Target, lipopolysaccharide heptosyltransferase I from Helicobacter (possibly a single domain): MINPFNVNNAYSLPQHAWLELIAQVCKTHQVLVITYPAVHREFMQALRDYKRCRELDSRNLIIFANNKLPHLIALMTRASLCISPSTGTTHLALNLGVPSIGLYAQYDKPRWGHKDLHYITLEAPRDQLTKAQCQKTIQATTALLEQCLGETKTL

Starting design, a 63-residue minibinder: MRSRLSRSERWKRILRLLIRIARSGDYSEDDEEFAAFLGPDFFGDPENREEAIRRLEALLEAA

Computed backbone of the complex, before any changes:
């Protein structure tokens, strides 16, 4: 599961970089993105625009538009991994025992460690990240994803 | 404690849950407004619940 949304905090990847991460992960893994009303139309438009110019394996991508908490919880508990910026979605995933990769500003890291939380540090707010910083973050997130999913890639 | 299911089996469980949600009609009015597009071609498909179920079932069979 990938959550590319952080409307209340500037620390995230820019939307294009989230789509690049999703496309990269879709090469070898299935991805679920759960949208909600405030983000759905903009995200779907950005995804359509991305696919006009870039390759994305749509066979491995599901977008589910949702605004019901019980459906979010039920889907989240079935995920092998949650990738998210610092949001309520990350807290919910951790409370459900879902292994998580958090894309966080250094100051947002919880003081108390969580056994299921792995950190990727964002060096700047989304509008100040360079292309090179976004690519470095995508590569680091993908590498950590492979580590979190375990030692076997060939099942 | 989480099950030690394979990633493939976890994905199949997600697909089955999405099919259940779609068949039940237990989703918000906003889902209908935004077209709960599910499956590999999420850009060109109509807001038809039956089509979403057919696509999910096809993905489940191929998985």
């Amino acid at each position: 599961m990938i959550n590319p949304f952080n409307v209340n905090n500037a620390y995230s990847l820019p939307q294009h970089a989230w789509l690049e991460l999703i496309a990269q992960v879709c090469k070898t893994h299935q991805v679920l993105v759960i949208t909600y009303p405030a983000v759905h139309r903009e995200f779907m438009q950005a995804l359509r625009d991305y696919k006009r110019c870039r390759e994305l394996d749509s066979r491995n991508l599901i977008i589910f538009a949702n605004n019901k908490l019980p459906h979010l919880i039920a889907l989240m508990t079935r995920a092998s991994l949650c990738i998210s910026p610092s949001t309520g979605t990350t807290h919910l995933a951790l409370n459900l025992g879902v292994p998580s990769i958090g894309l966080y500003a250094q100051y947002d890291k919880p003081r108390w460690g969580h056994k299921d939380l792995h950190y990727i540090t964002l060096e700047a707010p989304r509008d100040q990240l360079t292309k090179a910083q976004c690519q470095k973050t995508i590569q680091a997130t993908t590498a950590l994803l492979e580590q979190c999913l375990g030692e076997t890639k060939t099942l | 404690m989480r099950s030690r299911l394979s990633r493939s089996e976890r994905w199949k469980r997600i697909l089955r849950l999405l099919i259940r949600i779609a068949r039940s009609g237990d989703y918000s009015e906003d889902d209908e407004e935004f077209a709960a597009f599910l499956g590999p071609d999420f850009f060109g498909d109509p807001e038809n619940r039956e089509e979403a179920i057919r696509r999910l079932e096809a993905l489940l069979e191929a998985a």

The site centres on the target strand carrying I62, I63, F64 and A65. Nearby helices add the hydrophobic M44, L47 and L75 and the basic R41, R48, K51 and R78. The binder's first helix lies across the site, presenting W11, I14, L17, L18 and I21. Every structure and binding outcome here is a prediction, with no measured affinity behind it. Each round edits the parent sequence, the best design so far, and is compared with it.

Round 1 makes I14L, and predicted binding is weaker. I14, on the binder's first helix, rests against target R78; with leucine, the model cannot place the binder reliably. The side chains are equal in size, so their branching may be what matters. I14 stays.

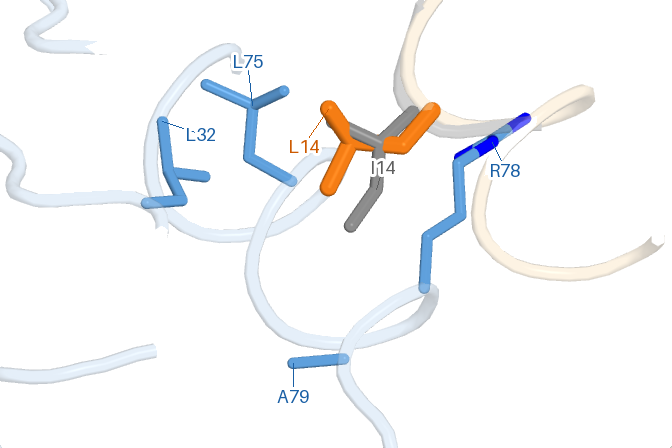
I14L, with the old side chain gray, the new one orange, and target L32, L75, R78 and A79 blue. Each close-up shows one of several predicted models, with close polar atoms joined by dashes; a bond that most other predictions lack is treated as absent in the text.

Round 2 makes F43A, giving a better predicted binder. The loop phenylalanine leans on target K51, whereas alanine keeps no lasting contact. Losing a contact does not explain the gain, though the loop may settle more easily without the ring. F43A enters the parent sequence.

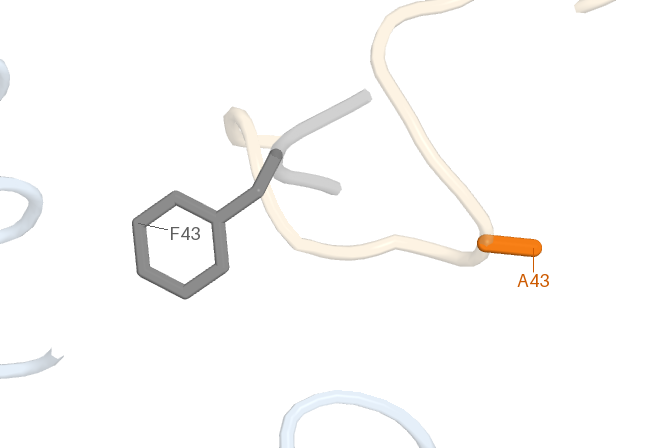
F43A, with the old binder laid onto the new pose and no target residue close enough to draw.

Round 3 combines L15A, L18N and D41Q, and computed binding goes down sharply. Binder L18 sits against target I62, F64 and L75, while L15 only grazes target I62 and D41 grazes target K51 and S58. The variant has no dependable placement. A polar amide in that hydrophobic patch is the likeliest cause, but this round cannot separate the edits. None is kept.

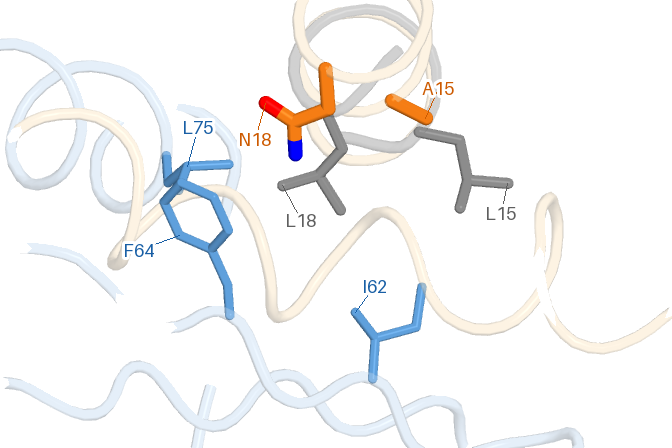
L18N and L15A, laid onto the earlier design's pose, with target I62, F64 and L75.

Round 4 brings R13E, A35G and L59R, and predicted binding is stronger. On the binder's second helix, L59 touches target I62. The new arginine keeps that contact, lies against the target's own R59, and hydrogen-bonds to the backbone of target S58, R59 and L61. Binder E13 stays against target R78, replacing a like charge with an opposite one, and position 35 has no persistent contact either way.

Elsewhere, binder W11 gains a hydrogen bond to target Q30 and contact with target L32, while binder R2 loses backbone bonds to the target. The arginine's bonds and the charge reversal are both plausible contributors, and all three edits carry forward.

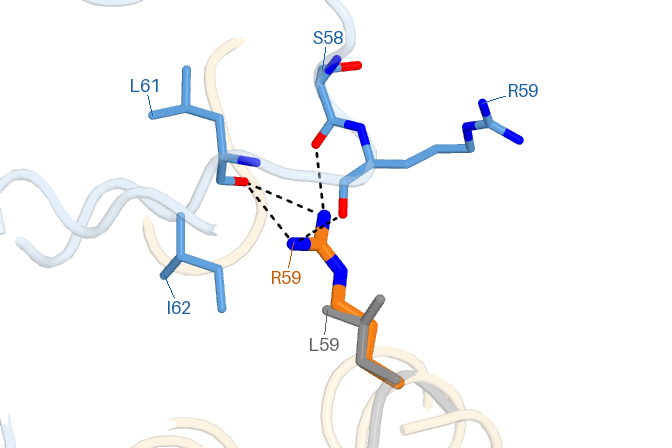
Binder L59R with target S58, R59, L61 and I62.

Round 5 pairs L17G with A36V, and the design is more likely to bind, by the model. Glycine gives up most of the leucine's contact with target A74, L75 and R78. On the binder's strand, valine settles against target F64, which alanine only brushes. Binder G35 now pairs backbone to backbone with target A65, I21 reaches target L75, and F34 reaches target F64. Valine favors strand geometry, so better pairing may outweigh the lost helix contacts, although neither edit is tested alone. Both are kept.

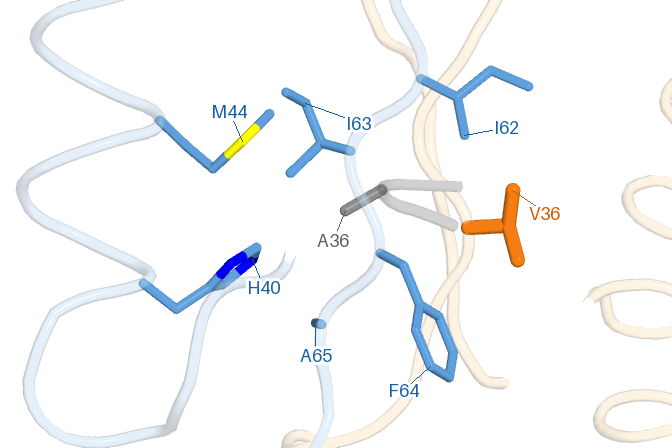
A36V with target H40, M44, I62, I63, F64 and A65.

Round 6 makes F37Y, and computed binding is essentially unchanged. Binder F37 lies against target H40, M44 and I63 and shares a backbone hydrogen bond with I63. Tyrosine preserves all this, adding a hydrogen bond to target H40 and contact with target A65. The ring seems to do the work, with the hydroxyl merely tolerated. F37 stays.

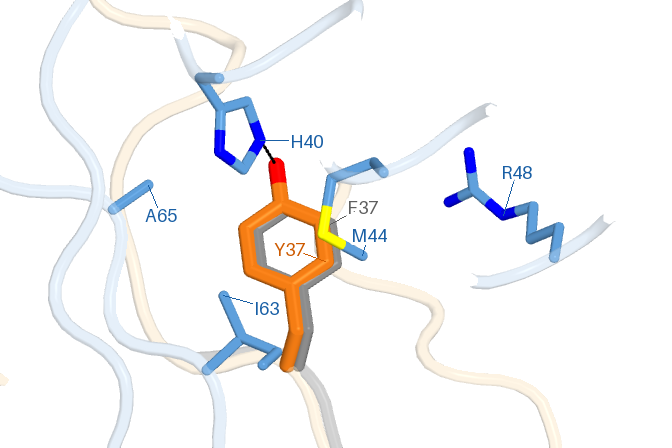
F37Y with target H40, M44, R48, I63 and A65.

Round 7 combines R2S, I21Y and R59W, yielding a far poorer predicted binder. In the parent sequence, R2 bonds to the backbone of target T77, R59 bonds to that of target R59, and I21 fits against target F64, H71 and L75. The model finds no convincing arrangement for the variant. Tyrosine may crowd the patch, and neither serine nor tryptophan offers arginine's flexible reach, but the blame cannot be assigned. All are dropped.

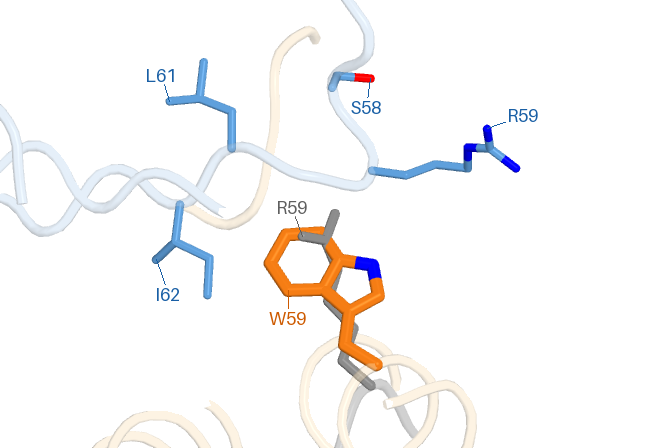
Binder R59W with target S58, R59, L61 and I62.

Round 8 pairs Y27D with F42H, and predicted binding is weaker. Binder F42, in a loop, nestles among target L47, K51, L56, S58 and L61, while Y27 only skims target K68. Neither replacement holds a contact. The smaller, more polar histidine probably suits the leucine-rich patch poorly, though Y27D may contribute. The parent sequence stands.

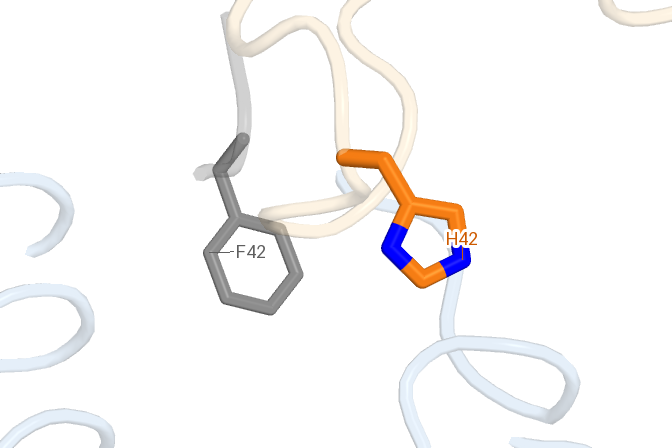
F42H, with the old binder laid onto the new pose and no target residue near enough to draw.

Round 9 makes R20E and P40V, and computed binding goes down. Glutamate removes a like charge near target R78 but scarcely reaches that residue. Valine loses the bond from the binder's P40 backbone to target K51. Binder F37 also leaves target M44, and F42 leaves target L47 and L56. Proline may shape the loop that positions both rings, a role that could outweigh any charge relief. Neither edit is kept.

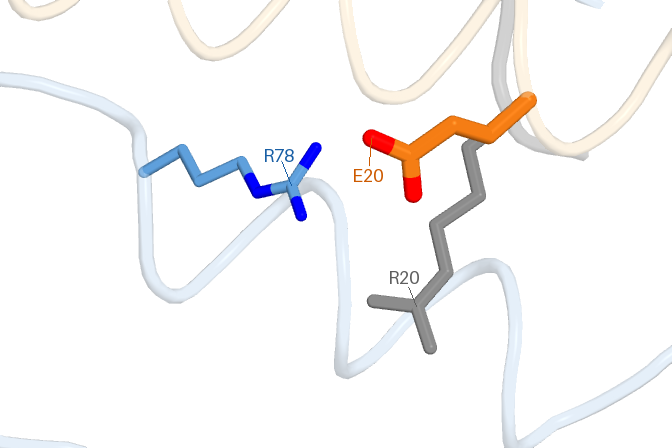
R20E with target R78.

Round 10 pairs E33S with F37L, and the design is less likely to bind, by the model. Position 33 touches the target only lightly before and after. Leucine loses the ring's contacts with target H40, M44 and I63, and the backbone bonds to target I63, A65 and K51 disappear. This suggests that an aromatic ring helps seat the binder's strand, though E33S is not ruled out. Both are discarded.

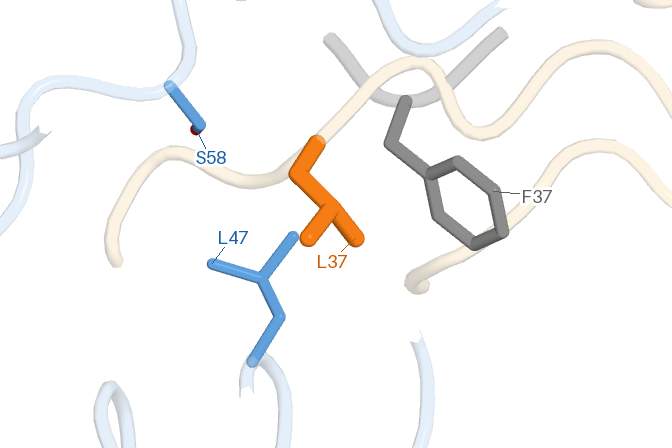
F37L, with the old binder laid onto the new pose, beside target L47 and S58.

Round 11 makes R54K, and predicted binding holds about level. Neither side chain engages the target from this spot on the binder's second helix, and the charge is conserved. R54 stays.

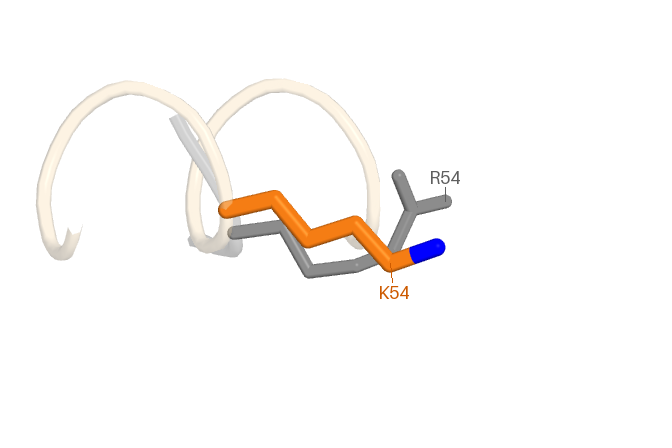
R54K, with no target residue close enough to draw.

Round 12 combines W11I, I21R and Y27F, and predicted binding is much weaker. Binder W11 covers target Q30, V31, L32 and I62 and hydrogen-bonds to Q30. I21 meets target F64, H71 and L75, and Y27 is peripheral. The variant cannot be placed with confidence. Isoleucine lacks the indole's breadth and donor, and arginine brings charge to a largely nonpolar surface; either could account for the loss. None carries forward.

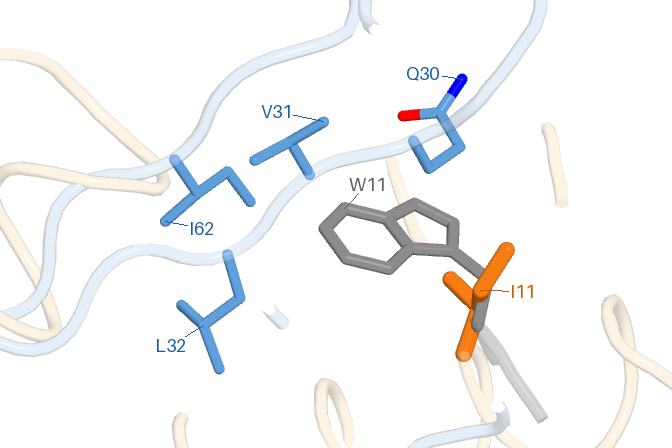
W11I, laid onto the earlier design's pose, with target Q30, V31, L32 and I62.

Round 13 makes E33G and F37P, giving a poorer predicted binder. Position 33 remains marginal. Proline touches target F64 in place of H40, M44 and I63, and the backbone bond to target I63 is gone. Binder F42 also slips off target L47, L56 and S58. With neither an aromatic ring nor a backbone NH, proline is a likely culprit in a pairing strand. The parent sequence is unchanged.

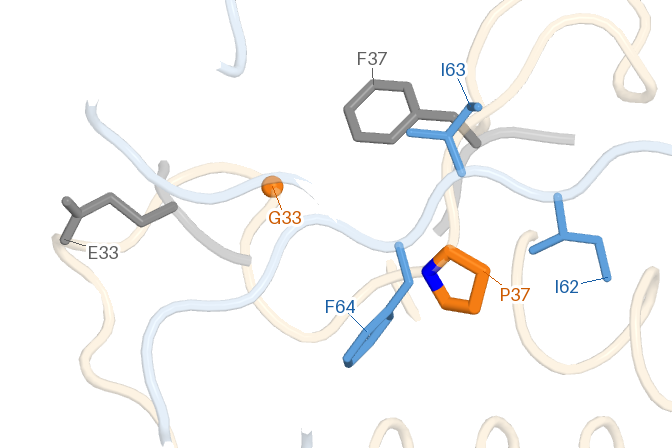
F37P and E33G, with the old binder laid onto the new pose, beside target I62, I63 and F64.

Round 14 makes L18N alone, and computed binding goes down steeply. Leucine fills the space against target I62, F64 and L75, and asparagine leaves the binder without a trustworthy pose. This edit is thus enough for a loss like that of round 3, probably because burying an amide among nonpolar groups is costly. L18 stays.

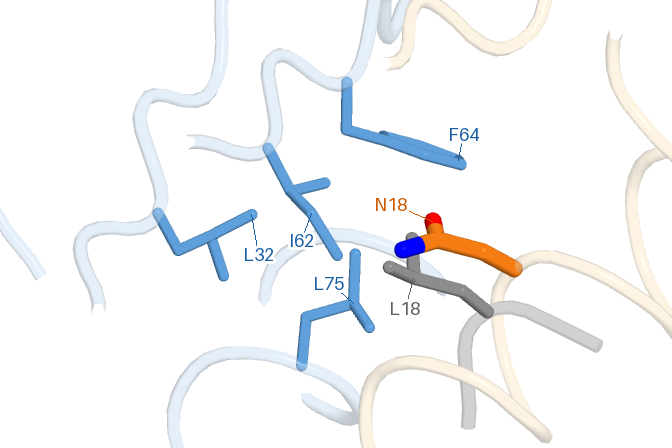
L18N with target L32, I62, F64 and L75.

Round 15 pairs R10T with G35F, and predicted binding is weaker. Binder R10 rests on target S80, which the shorter threonine only brushes. F35 keeps the backbone bond to target A65. Binder Y27 gains contacts with target K68 and H71, but W11 loses its bond to target Q30 and its contact with target L32, and E13 leaves target R78. The first helix appears to shift, through either edit. Both are dropped.

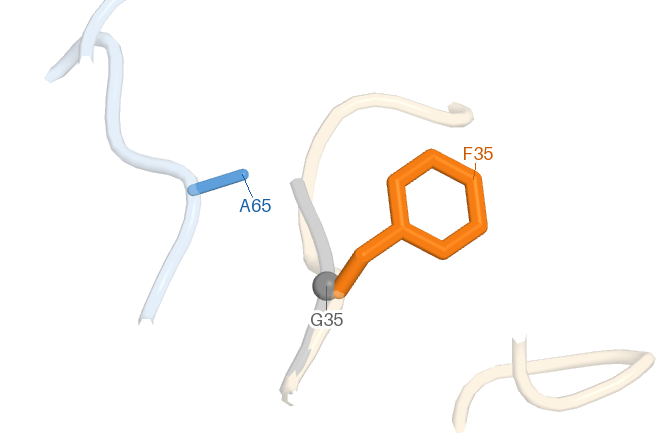
G35F with target A65.

Round 16 brings E33L and P40R, and the model rates the design less likely to bind. Leucine makes firmer contact with target P37 than glutamate does. Arginine loses proline's backbone bond to target K51, and binder F42 leaves target L56. The echo of round 9 supports a shaping role for P40, again without isolating it. Neither edit is retained.

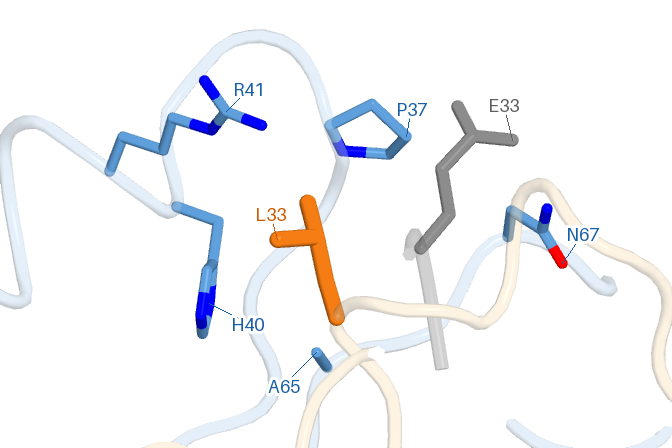
E33L with target P37, H40, R41, A65 and N67.

Round 17 pairs A22L with L38F, and computed binding goes up. Position 22 has no lasting target contact in either form. Just past the binder's strand, phenylalanine rests against target I62, which leucine hardly reaches. The backbone of binder D41 gains a bond to target R48, while D26 loses packing against target H71. Fuller cover of target I62 is a plausible reason, though L22 could help within the binder's fold. Both are kept.

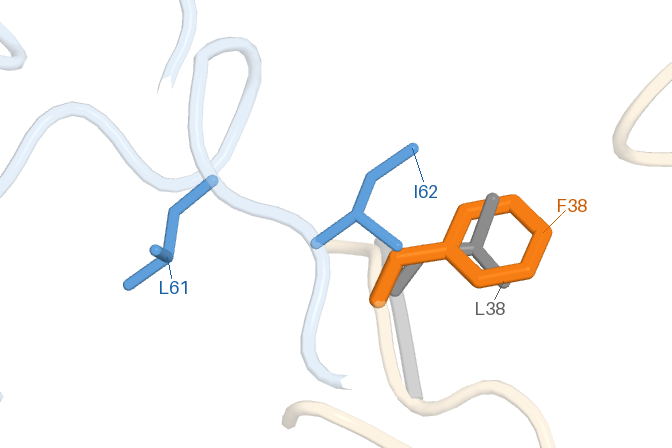
L38F with target L61 and I62.

The best design overall comes from round 17 and is a far better predicted binder than the start, with a confidently modelled interface. It carries R13E, L17G, A22L, A35G, A36V, L38F, F43A and L59R.

Final sequence: MRSRLSRSERWKEILRGLIRILRSGDYSEDDEEFGVFFGPDFAGDPENREEAIRRLEARLEAA

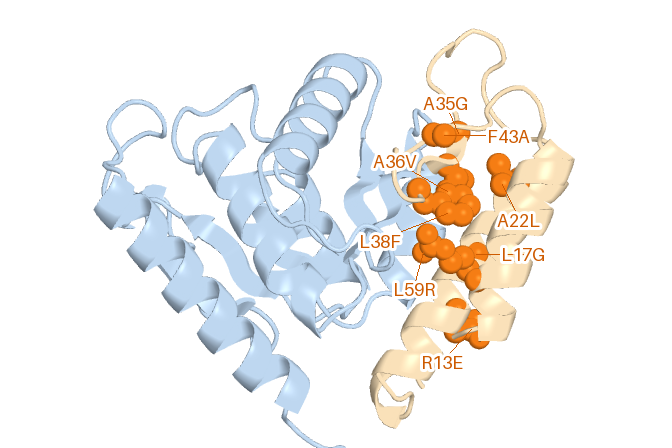
The final complex, with the target pale blue, the binder pale orange, and side chains that differ from the start as orange spheres.

The predictions favor a hydrophobic helix face over target L32, I62, F64 and L75. The clearest evidence is for leucine at binder position 18 and isoleucine at 14, both tested singly; support for W11 and I21 comes from combined edits. They also favor a short strand pairing with target I63 and A65, with phenylalanine or tyrosine at binder position 37. G35, V36 and the adjoining F38 each arrive in an improved design alongside other edits. In the following loop, binder P40 appears to hold F42 against the target's leucine-rich patch, and alanine is preferred to phenylalanine at 43.

At the rim, the favored design sets binder E13 against target R78 and uses binder R59 to reach the target's backbone, though neither is isolated. The predictions argue against polar or charged side chains on the hydrophobic patches, against losing the rings at 37 and 42, and against replacing P40. An added hydrogen bond or peripheral contact does not by itself mean stronger predicted binding, especially when the helix, strand or loop loosens in exchange.